# Varying an antibody Fv against an archaeal KEOPS complex subunit

The target is a KEOPS complex subunit from Archaea, possibly one domain of it: MFQCVIKIKNENAREILKSLEIENRGYVDSRLEGEYLIFEIKSNNFKSFYRTVDDLMNALSLAVNIMKE

The starting Fv, numbered sequentially along each chain: VH: QVQLVESGGGVVQPGGSLRLSCAASGFTFSSYDMHWVRQVPGKGLEWVAIISSRGLVIYYADSVQGRFTISRDNSKKTLFLRMNSLRAEDTAVYYCAKDLNLELVFDYWGQGTLVTVSS VL: DIQMTQSPSTLSASVGDRVTITCRASQGIDDDLAWYQQKPGKAPKLLIYKASTLHSGVPSRFSGSGSGTEFTLTITSLQPEDFATYYCQQSYSLITFGQGTKVEIK

Co-folded model of the target and the binder:
Amino acid sequence: MFQCVIKIKNENAREILKSLEIENRGYVDSRLEGEYLIFEIKSNNFKSFYRTVDDLMNALSLAVNIMKE
Amino acid sequence: QVQLVESGGGVVQPGGSLRLSCAASGFTFSSYDMHWVRQVPGKGLEWVAIISSRGLVIYYADSVQGRFTISRDNSKKTLFLRMNSLRAEDTAVYYCAKDLNLELVFDYWGQGTLVTVSS
Amino acid sequence: DIQMTQSPSTLSASVGDRVTITCRASQGIDDDLAWYQQKPGKAPKLLIYKASTLHSGVPSRFSGSGSGTEFTLTITSLQPEDFATYYCQQSYSLITFGQGTKVEIK
Repeated sequence: MFQCVIKIKNENAREILKSLEIENRGYVDSRLEGEYLIFEIKSNNFKSFYRTVDDLMNALSLAVNIMKE
Repeated sequence: QVQLVESGGGVVQPGGSLRLSCAASGFTFSSYDMHWVRQVPGKGLEWVAIISSRGLVIYYADSVQGRFTISRDNSKKTLFLRMNSLRAEDTAVYYCAKDLNLELVFDYWGQGTLVTVSS
Repeated sequence: DIQMTQSPSTLSASVGDRVTITCRASQGIDDDLAWYQQKPGKAPKLLIYKASTLHSGVPSRFSGSGSGTEFTLTITSLQPEDFATYYCQQSYSLITFGQGTKVEIK
């Protein structure tokens, strides 16, 4: 079992979460706690796990940059 | 023509540190995940580490976790491996390897650089 | 920790022979299996990935098969340039290699 927890503090956490369309990303669970956006990724297969984490990190990087203004 | 050229190998004492570099050319370096793979002379292959194309995701083999740091500079098309707290069992030829395309297999390898850890 | 076990460790063969190398995984790895060829003093060369997909530029005499825990690499007519050491590699649970199979002249 491979696991990763990503926790991000951002004032635009709700908008960032909506933009990621998490329902379309397998292996990813998410929640909001105030300004914290929390993702949990789990898989028994390293290739699927690694691809999911990489895809999410790229999408998060883009979403955070777009919402700087 | 894809080329990967490692450098920075040498002889170090146990507990010492060393930094390896890998100069890449002939492909869009920033589009591919990169790995380090090592081979003990006369023995088998051991995967060491992966870094994703943007540098955001990194994983290590258990044998080097906490001692080695993989990094990349996409503007200079260079991959790095910083090795701390070196042990005799880290003695190997270290290869820089290109990921095929999210397949976790290595379609191009460098010539390797020898790291010898001995007193 | 997935252990990859190759057999045989050494194989003696003649030019023209059909050669089969086996790789066994300690647990199921689907088709996340690759094969490499390595000649002395050189880096490994990718032959096959996803168990059976021939990498670009690799001669068609090389083929791979298997899934789950048992995999084979076959060379249908051994050539002089095929005398080398062959490694399998899994990528289902991190990345590990088999111990190698040396194919040498009989």

All structures and effects on binding here are computed, not measured, and may be mistaken.

## 1. VH R54E

VH R54, in CDR-H2, only grazes target N58, and this replacement reverses its charge. Predicted binding is essentially unchanged, so the starting design remains the current lead. The glutamate meets N58 just as lightly, which suggests that charge matters little at this edge of the interface.

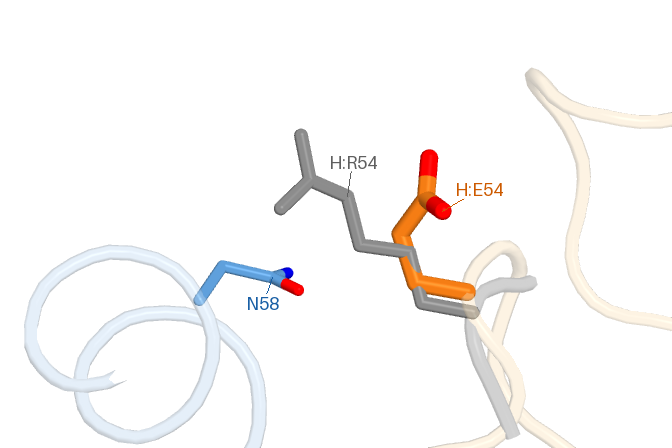
VH R54E beside target N58, with the old side chain gray, the new one orange and target residues blue. In every panel, a dashed line is a polar contact in that particular model; some don't hold up in repeat predictions, and the text doesn't count them.

## 2. VH L56Y

VH L56, also in CDR-H2, rests against M57 on a target helix and here becomes a larger, aromatic tyrosine. The variant ranks level with the current lead and is not kept. The tyrosine holds on to M57 and reaches target S61, but VH Y59 loses its packing with target Y50. The gain and the loss may offset each other.

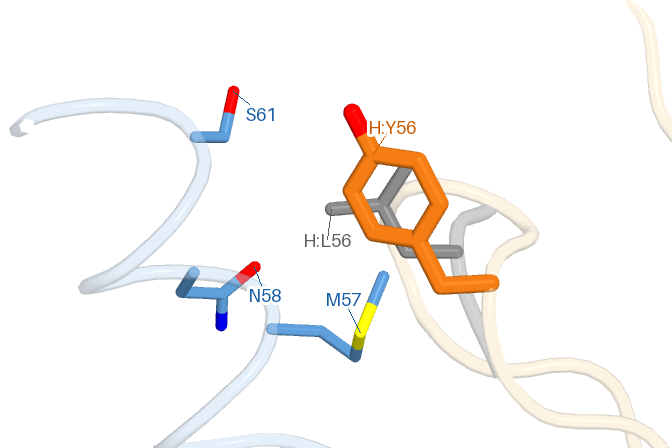
VH L56Y with target M57, N58 and S61.

## 3. VH V57A and VL L94H

VH V57, in CDR-H2, nestles among target Y50, V53, D54 and M57, while VL L94, in CDR-L3, lies against target F2 and F46. One replacement shortens the valine, and the other puts a polar ring in place of the leucine.

Predicted binding is sharply reduced, and the pair is dropped. The variant cannot be placed reliably on the target, so its contacts are unknown. Alanine could leave a gap and histidine could suit the phenylalanines poorly, but the two effects cannot be separated.

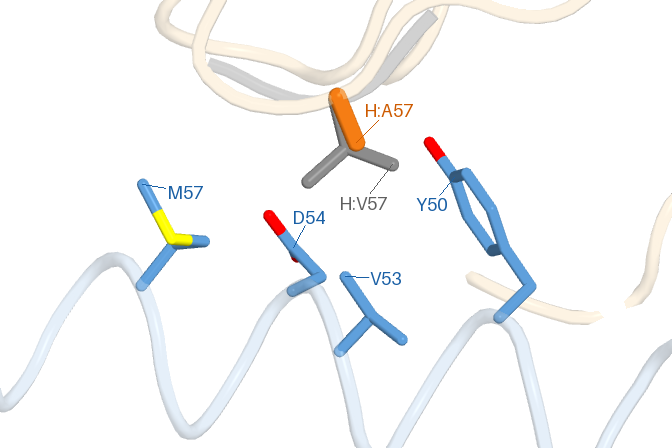
VH V57A with target Y50, V53, D54 and M57, the variant laid onto the earlier design's pose.

## 4. VH S52K

The small VH S52, in CDR-H2, brushes target Y50 and D54. Lysine brings length and a positive charge to this spot. The variant scores far below the current lead and yields no dependable bound structure. Although lysine might in principle pair with D54, there is probably too little room beside Y50 for it. A light contact does not guarantee spare space.

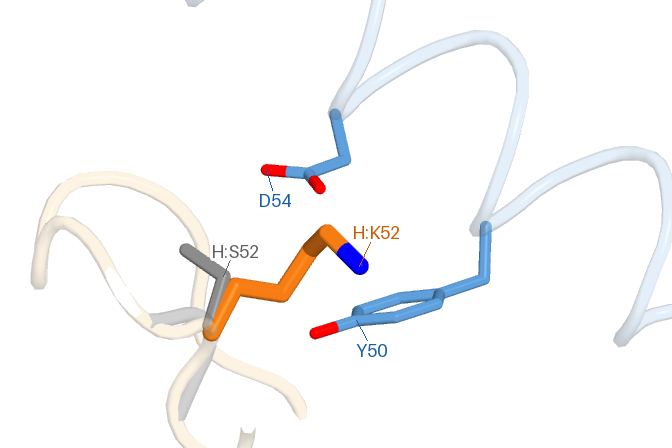
VH S52K with target Y50 and D54, the variant laid onto the earlier design's pose.

## 5. VH L104I and VL D32Y

VH L104, in CDR-H3, sits against target F46 and K47. VL D32, in CDR-L1, forms a hydrogen bond with target N45 and a salt bridge with K47. With isoleucine and tyrosine in their places, the variant ranks worse and is set aside.

The isoleucine keeps the leucine's partners. The tyrosine still bonds to N45 and leans on both N45 and K47, but it cannot form the salt bridge. Losing that charge pair is a plausible cause, though the isoleucine's different branching may contribute.

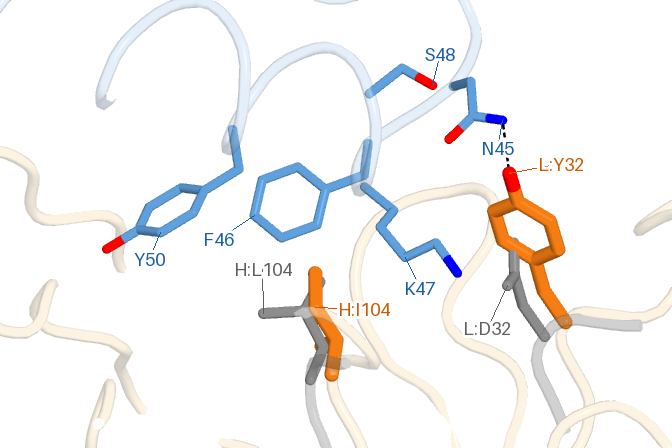
VH L104I and VL D32Y with target N45, F46, K47, S48 and Y50.

## 6. VH Y59N

VH Y59, in CDR-H2, fits against an aromatic cluster formed by target F46, F49 and Y50. Replacing it with asparagine greatly reduces predicted binding, and the current lead stands. No trustworthy arrangement of the complex emerges. A short, polar amide probably cannot cover the broad nonpolar surface that the ring covers, and this lone replacement points to Y59 as an anchor.

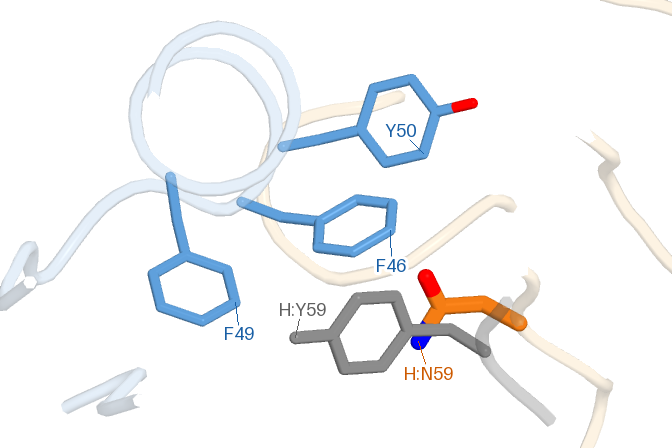
VH Y59N with target F46, F49 and Y50.

## 7. VH L102I

VH L102, in CDR-H3, makes a backbone hydrogen bond with target R51. The variant carrying its isomer, isoleucine, scores about the same and is not adopted. The bond survives, as one would expect of a backbone interaction, and the new side chain settles against target Y50 and R51. That added contact brings no evident benefit.

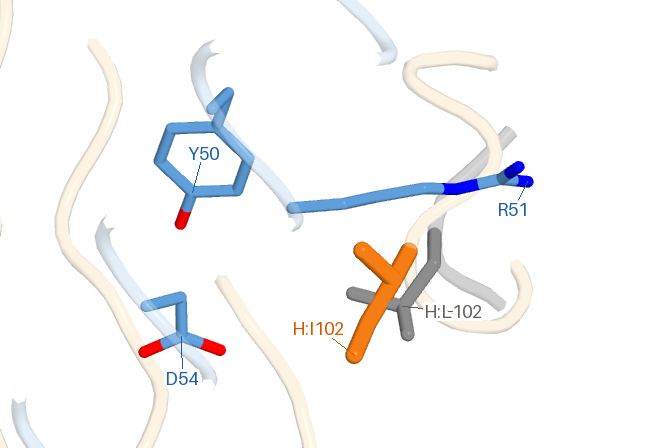
VH L102I with target Y50, R51 and D54.

## 8. VH V57K and VL S93K

Lysines replace both VH V57, which meets target Y50, V53, D54 and M57, and VL S93, which touches target F2 from CDR-L3. The result ranks worse than the current lead and is discarded.

Its position on the target is too uncertain to read contacts from. Long, charged side chains may fit these largely nonpolar surroundings badly. Both variants that remove V57 fare worse, consistent with a need for its compact shape, but each also carries a second replacement.

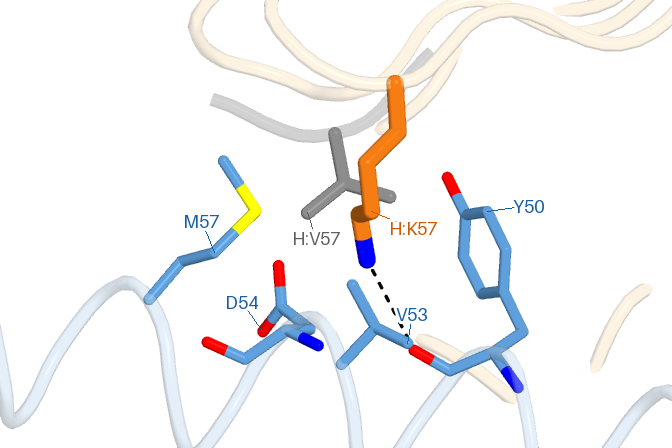
VH V57K with target Y50, V53, D54 and M57.

## 9. VH L104F

VH L104, the neighbor of target F46 and K47, now becomes phenylalanine with no other change. Predicted binding holds steady, and leucine stays. The ring keeps both partners and extends to target Y50. Elsewhere, VL S91 gains a hydrogen bond to K47, while VL Y92 stops resting on target N45. The site seems to accept a larger hydrophobic group without rewarding it.

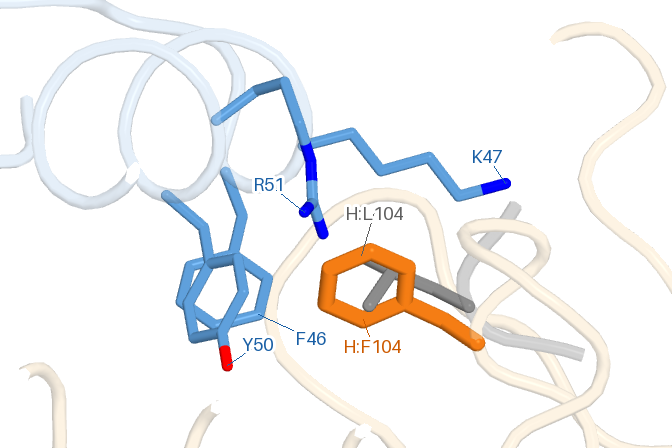
VH L104F with target F46, K47, Y50 and R51.

## 10. VL L94Y

VL L94 contacts target F2, on a strand, and F46, on a helix. With tyrosine here, predicted binding is improved, and this variant becomes the current lead.

The partners remain F2 and F46, so the gain presumably lies in how well they are covered. A broad aromatic ring may fit two phenylalanines better than leucine does. Histidine, tried in variant 3, is also aromatic, but it is smaller and more polar and was never tested alone.

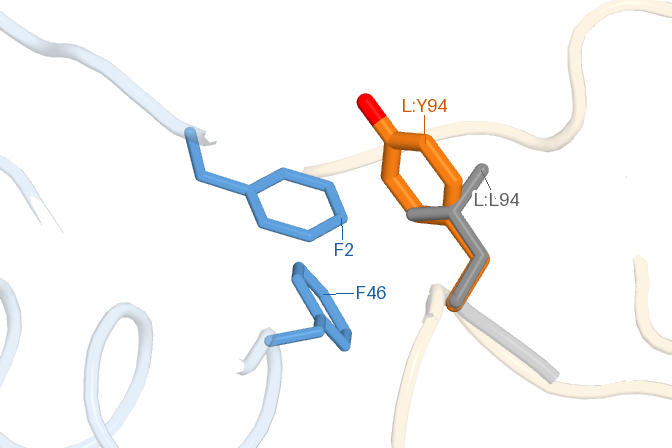
VL L94Y with target F2 and F46.

## 11. VH R54Q and VL S93G

In the current lead, VH R54 skims target N58 and S61, and VL S93 has only slight contact with target F2 and F46. The replacements remove a positive charge from the first and the side chain from the second. Together they score above the current lead, and both are carried forward alongside VL L94Y.

The glutamine grazes N58, and the glycine stays marginally in touch with F2 and F46. These contacts do not explain the gain, and neither replacement can be credited alone.

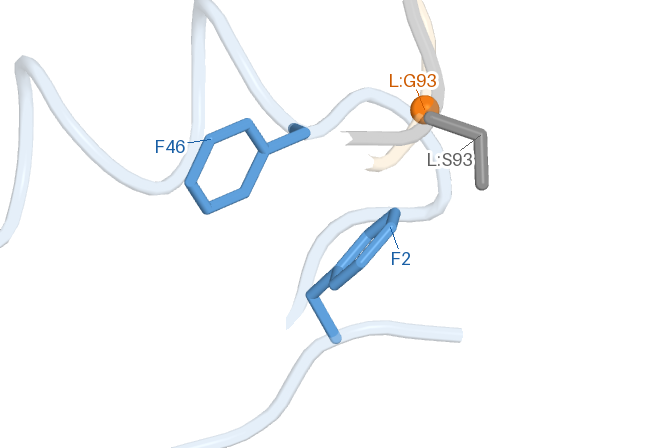
VL S93G with target F2 and F46.

## 12. VL G93N

The newly installed VL G93, at the fringe of target F2 and F46, becomes asparagine. The ranking hardly moves, so glycine is retained. Asparagine touches the same residues just as faintly. The previous gain therefore seems not to require the tiny size or flexibility unique to glycine.

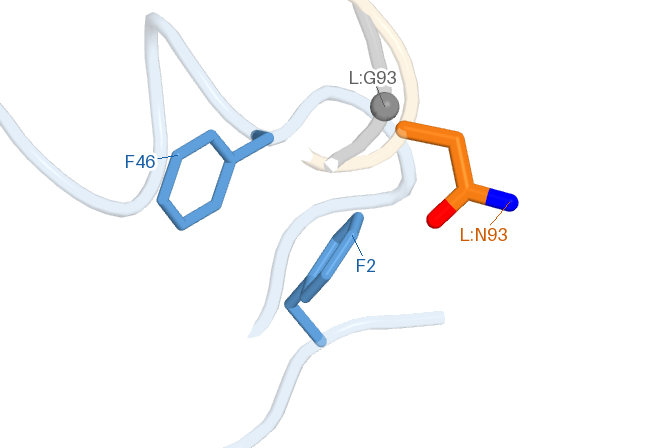
VL G93N with target F2 and F46.

## 13. VH D33A

VH D33, in CDR-H1, lies against target Y50 and forms a hydrogen bond with it, but its negative charge also sits near that of target D54. Alanine removes the carboxylate. This variant ranks better and takes over as the current lead.

The alanine has no lasting contact with the target. VH S52 and L102 now press against Y50, and VH V57 gains a backbone hydrogen bond to it, while VH L104 loses a Y50 contact present in the previous lead. Relief of repulsion with D54, together with this resettling around Y50, probably outweighs the lost bond.

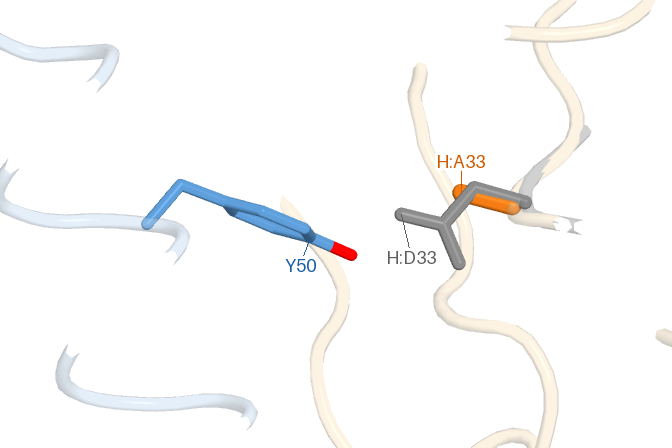
VH D33A with target Y50.

## 14. VH L56K

VH L56, still resting on target M57, is replaced by lysine. Predicted binding is about the same, and leucine is kept. The lysine also lies along M57, presumably using its hydrocarbon stem. Since leucine, tyrosine and lysine all perform similarly, this position appears to need only some nonpolar surface.

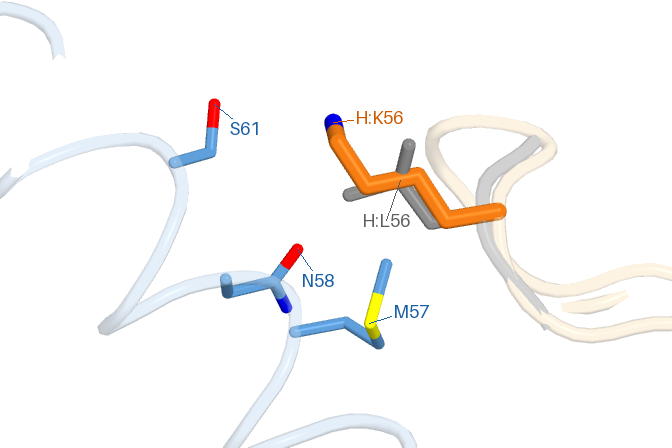
VH L56K with target M57, N58 and S61.

## 15. VL S91T

VL S91, in CDR-L3, shares a hydrogen bond with target K47, backbone to backbone. Threonine adds a methyl group, and the variant scores on a par with the current lead, which stays. The threonine only brushes target N45, F46 and K47. The backbone bond is gone, and VL D32 no longer rests against K47. The contacts do not show why these losses leave the ranking intact.

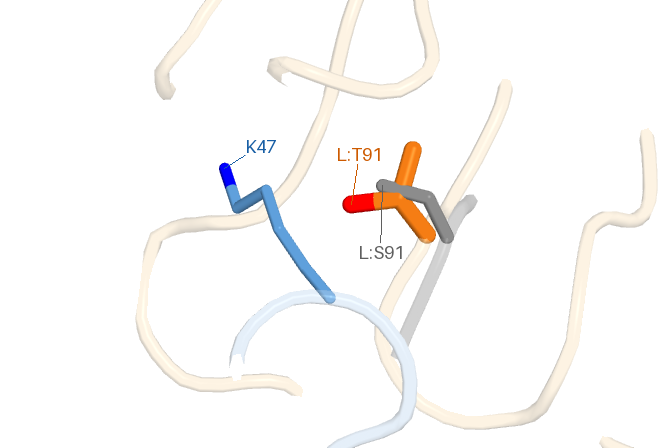
VL S91T with target K47.

## What this target wants from a binder

The best design is variant 13, which combines VH D33A and R54Q with VL S93G and L94Y. It ranks far better than the start, and its interface is predicted with confidence.

Its sequence is: VH: QVQLVESGGGVVQPGGSLRLSCAASGFTFSSYAMHWVRQVPGKGLEWVAIISSQGLVIYYADSVQGRFTISRDNSKKTLFLRMNSLRAEDTAVYYCAKDLNLELVFDYWGQGTLVTVSS VL: DIQMTQSPSTLSASVGDRVTITCRASQGIDDDLAWYQQKPGKAPKLLIYKASTLHSGVPSRFSGSGSGTEFTLTITSLQPEDFATYYCQQSYGYITFGQGTKVEIK

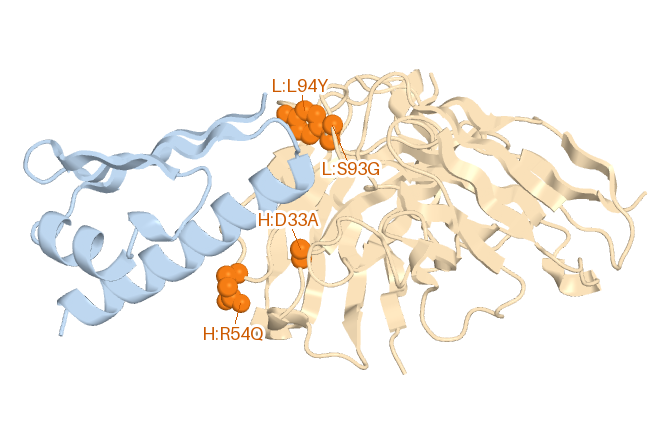
The final complex, with the target pale blue, the binder pale orange and side chains that differ from the start as orange spheres.

The predictions favor aromatic rings against the target's aromatic patch: tyrosine at VH 59 for F46, F49 and Y50, and at VL 94 for F2 and F46. Around target Y50, they favor compact side chains, with alanine at VH 33, serine at VH 52 and probably valine at VH 57. VH I50, never varied, adds hydrophobic contact there.

The target's basic residues are met by acids. VL D32 pairs with K47, and VH E103, also never varied, pairs with K47 and R51. Backbone hydrogen bonds link VH L102 to target R51 and VL Y92 to target F46. VH 102 and 104 accept some hydrophobic alternatives, while VH 54, VH 56, VL 91 and VL 93 tolerate the single replacements tried.

The predictions argue against an acid at VH 33 near target D54, a long charged side chain at VH 52 and a small polar one at VH 59. Less certainly, because those replacements came in pairs, they discourage shrinking or charging VH V57 and giving up the VL D32 salt bridge.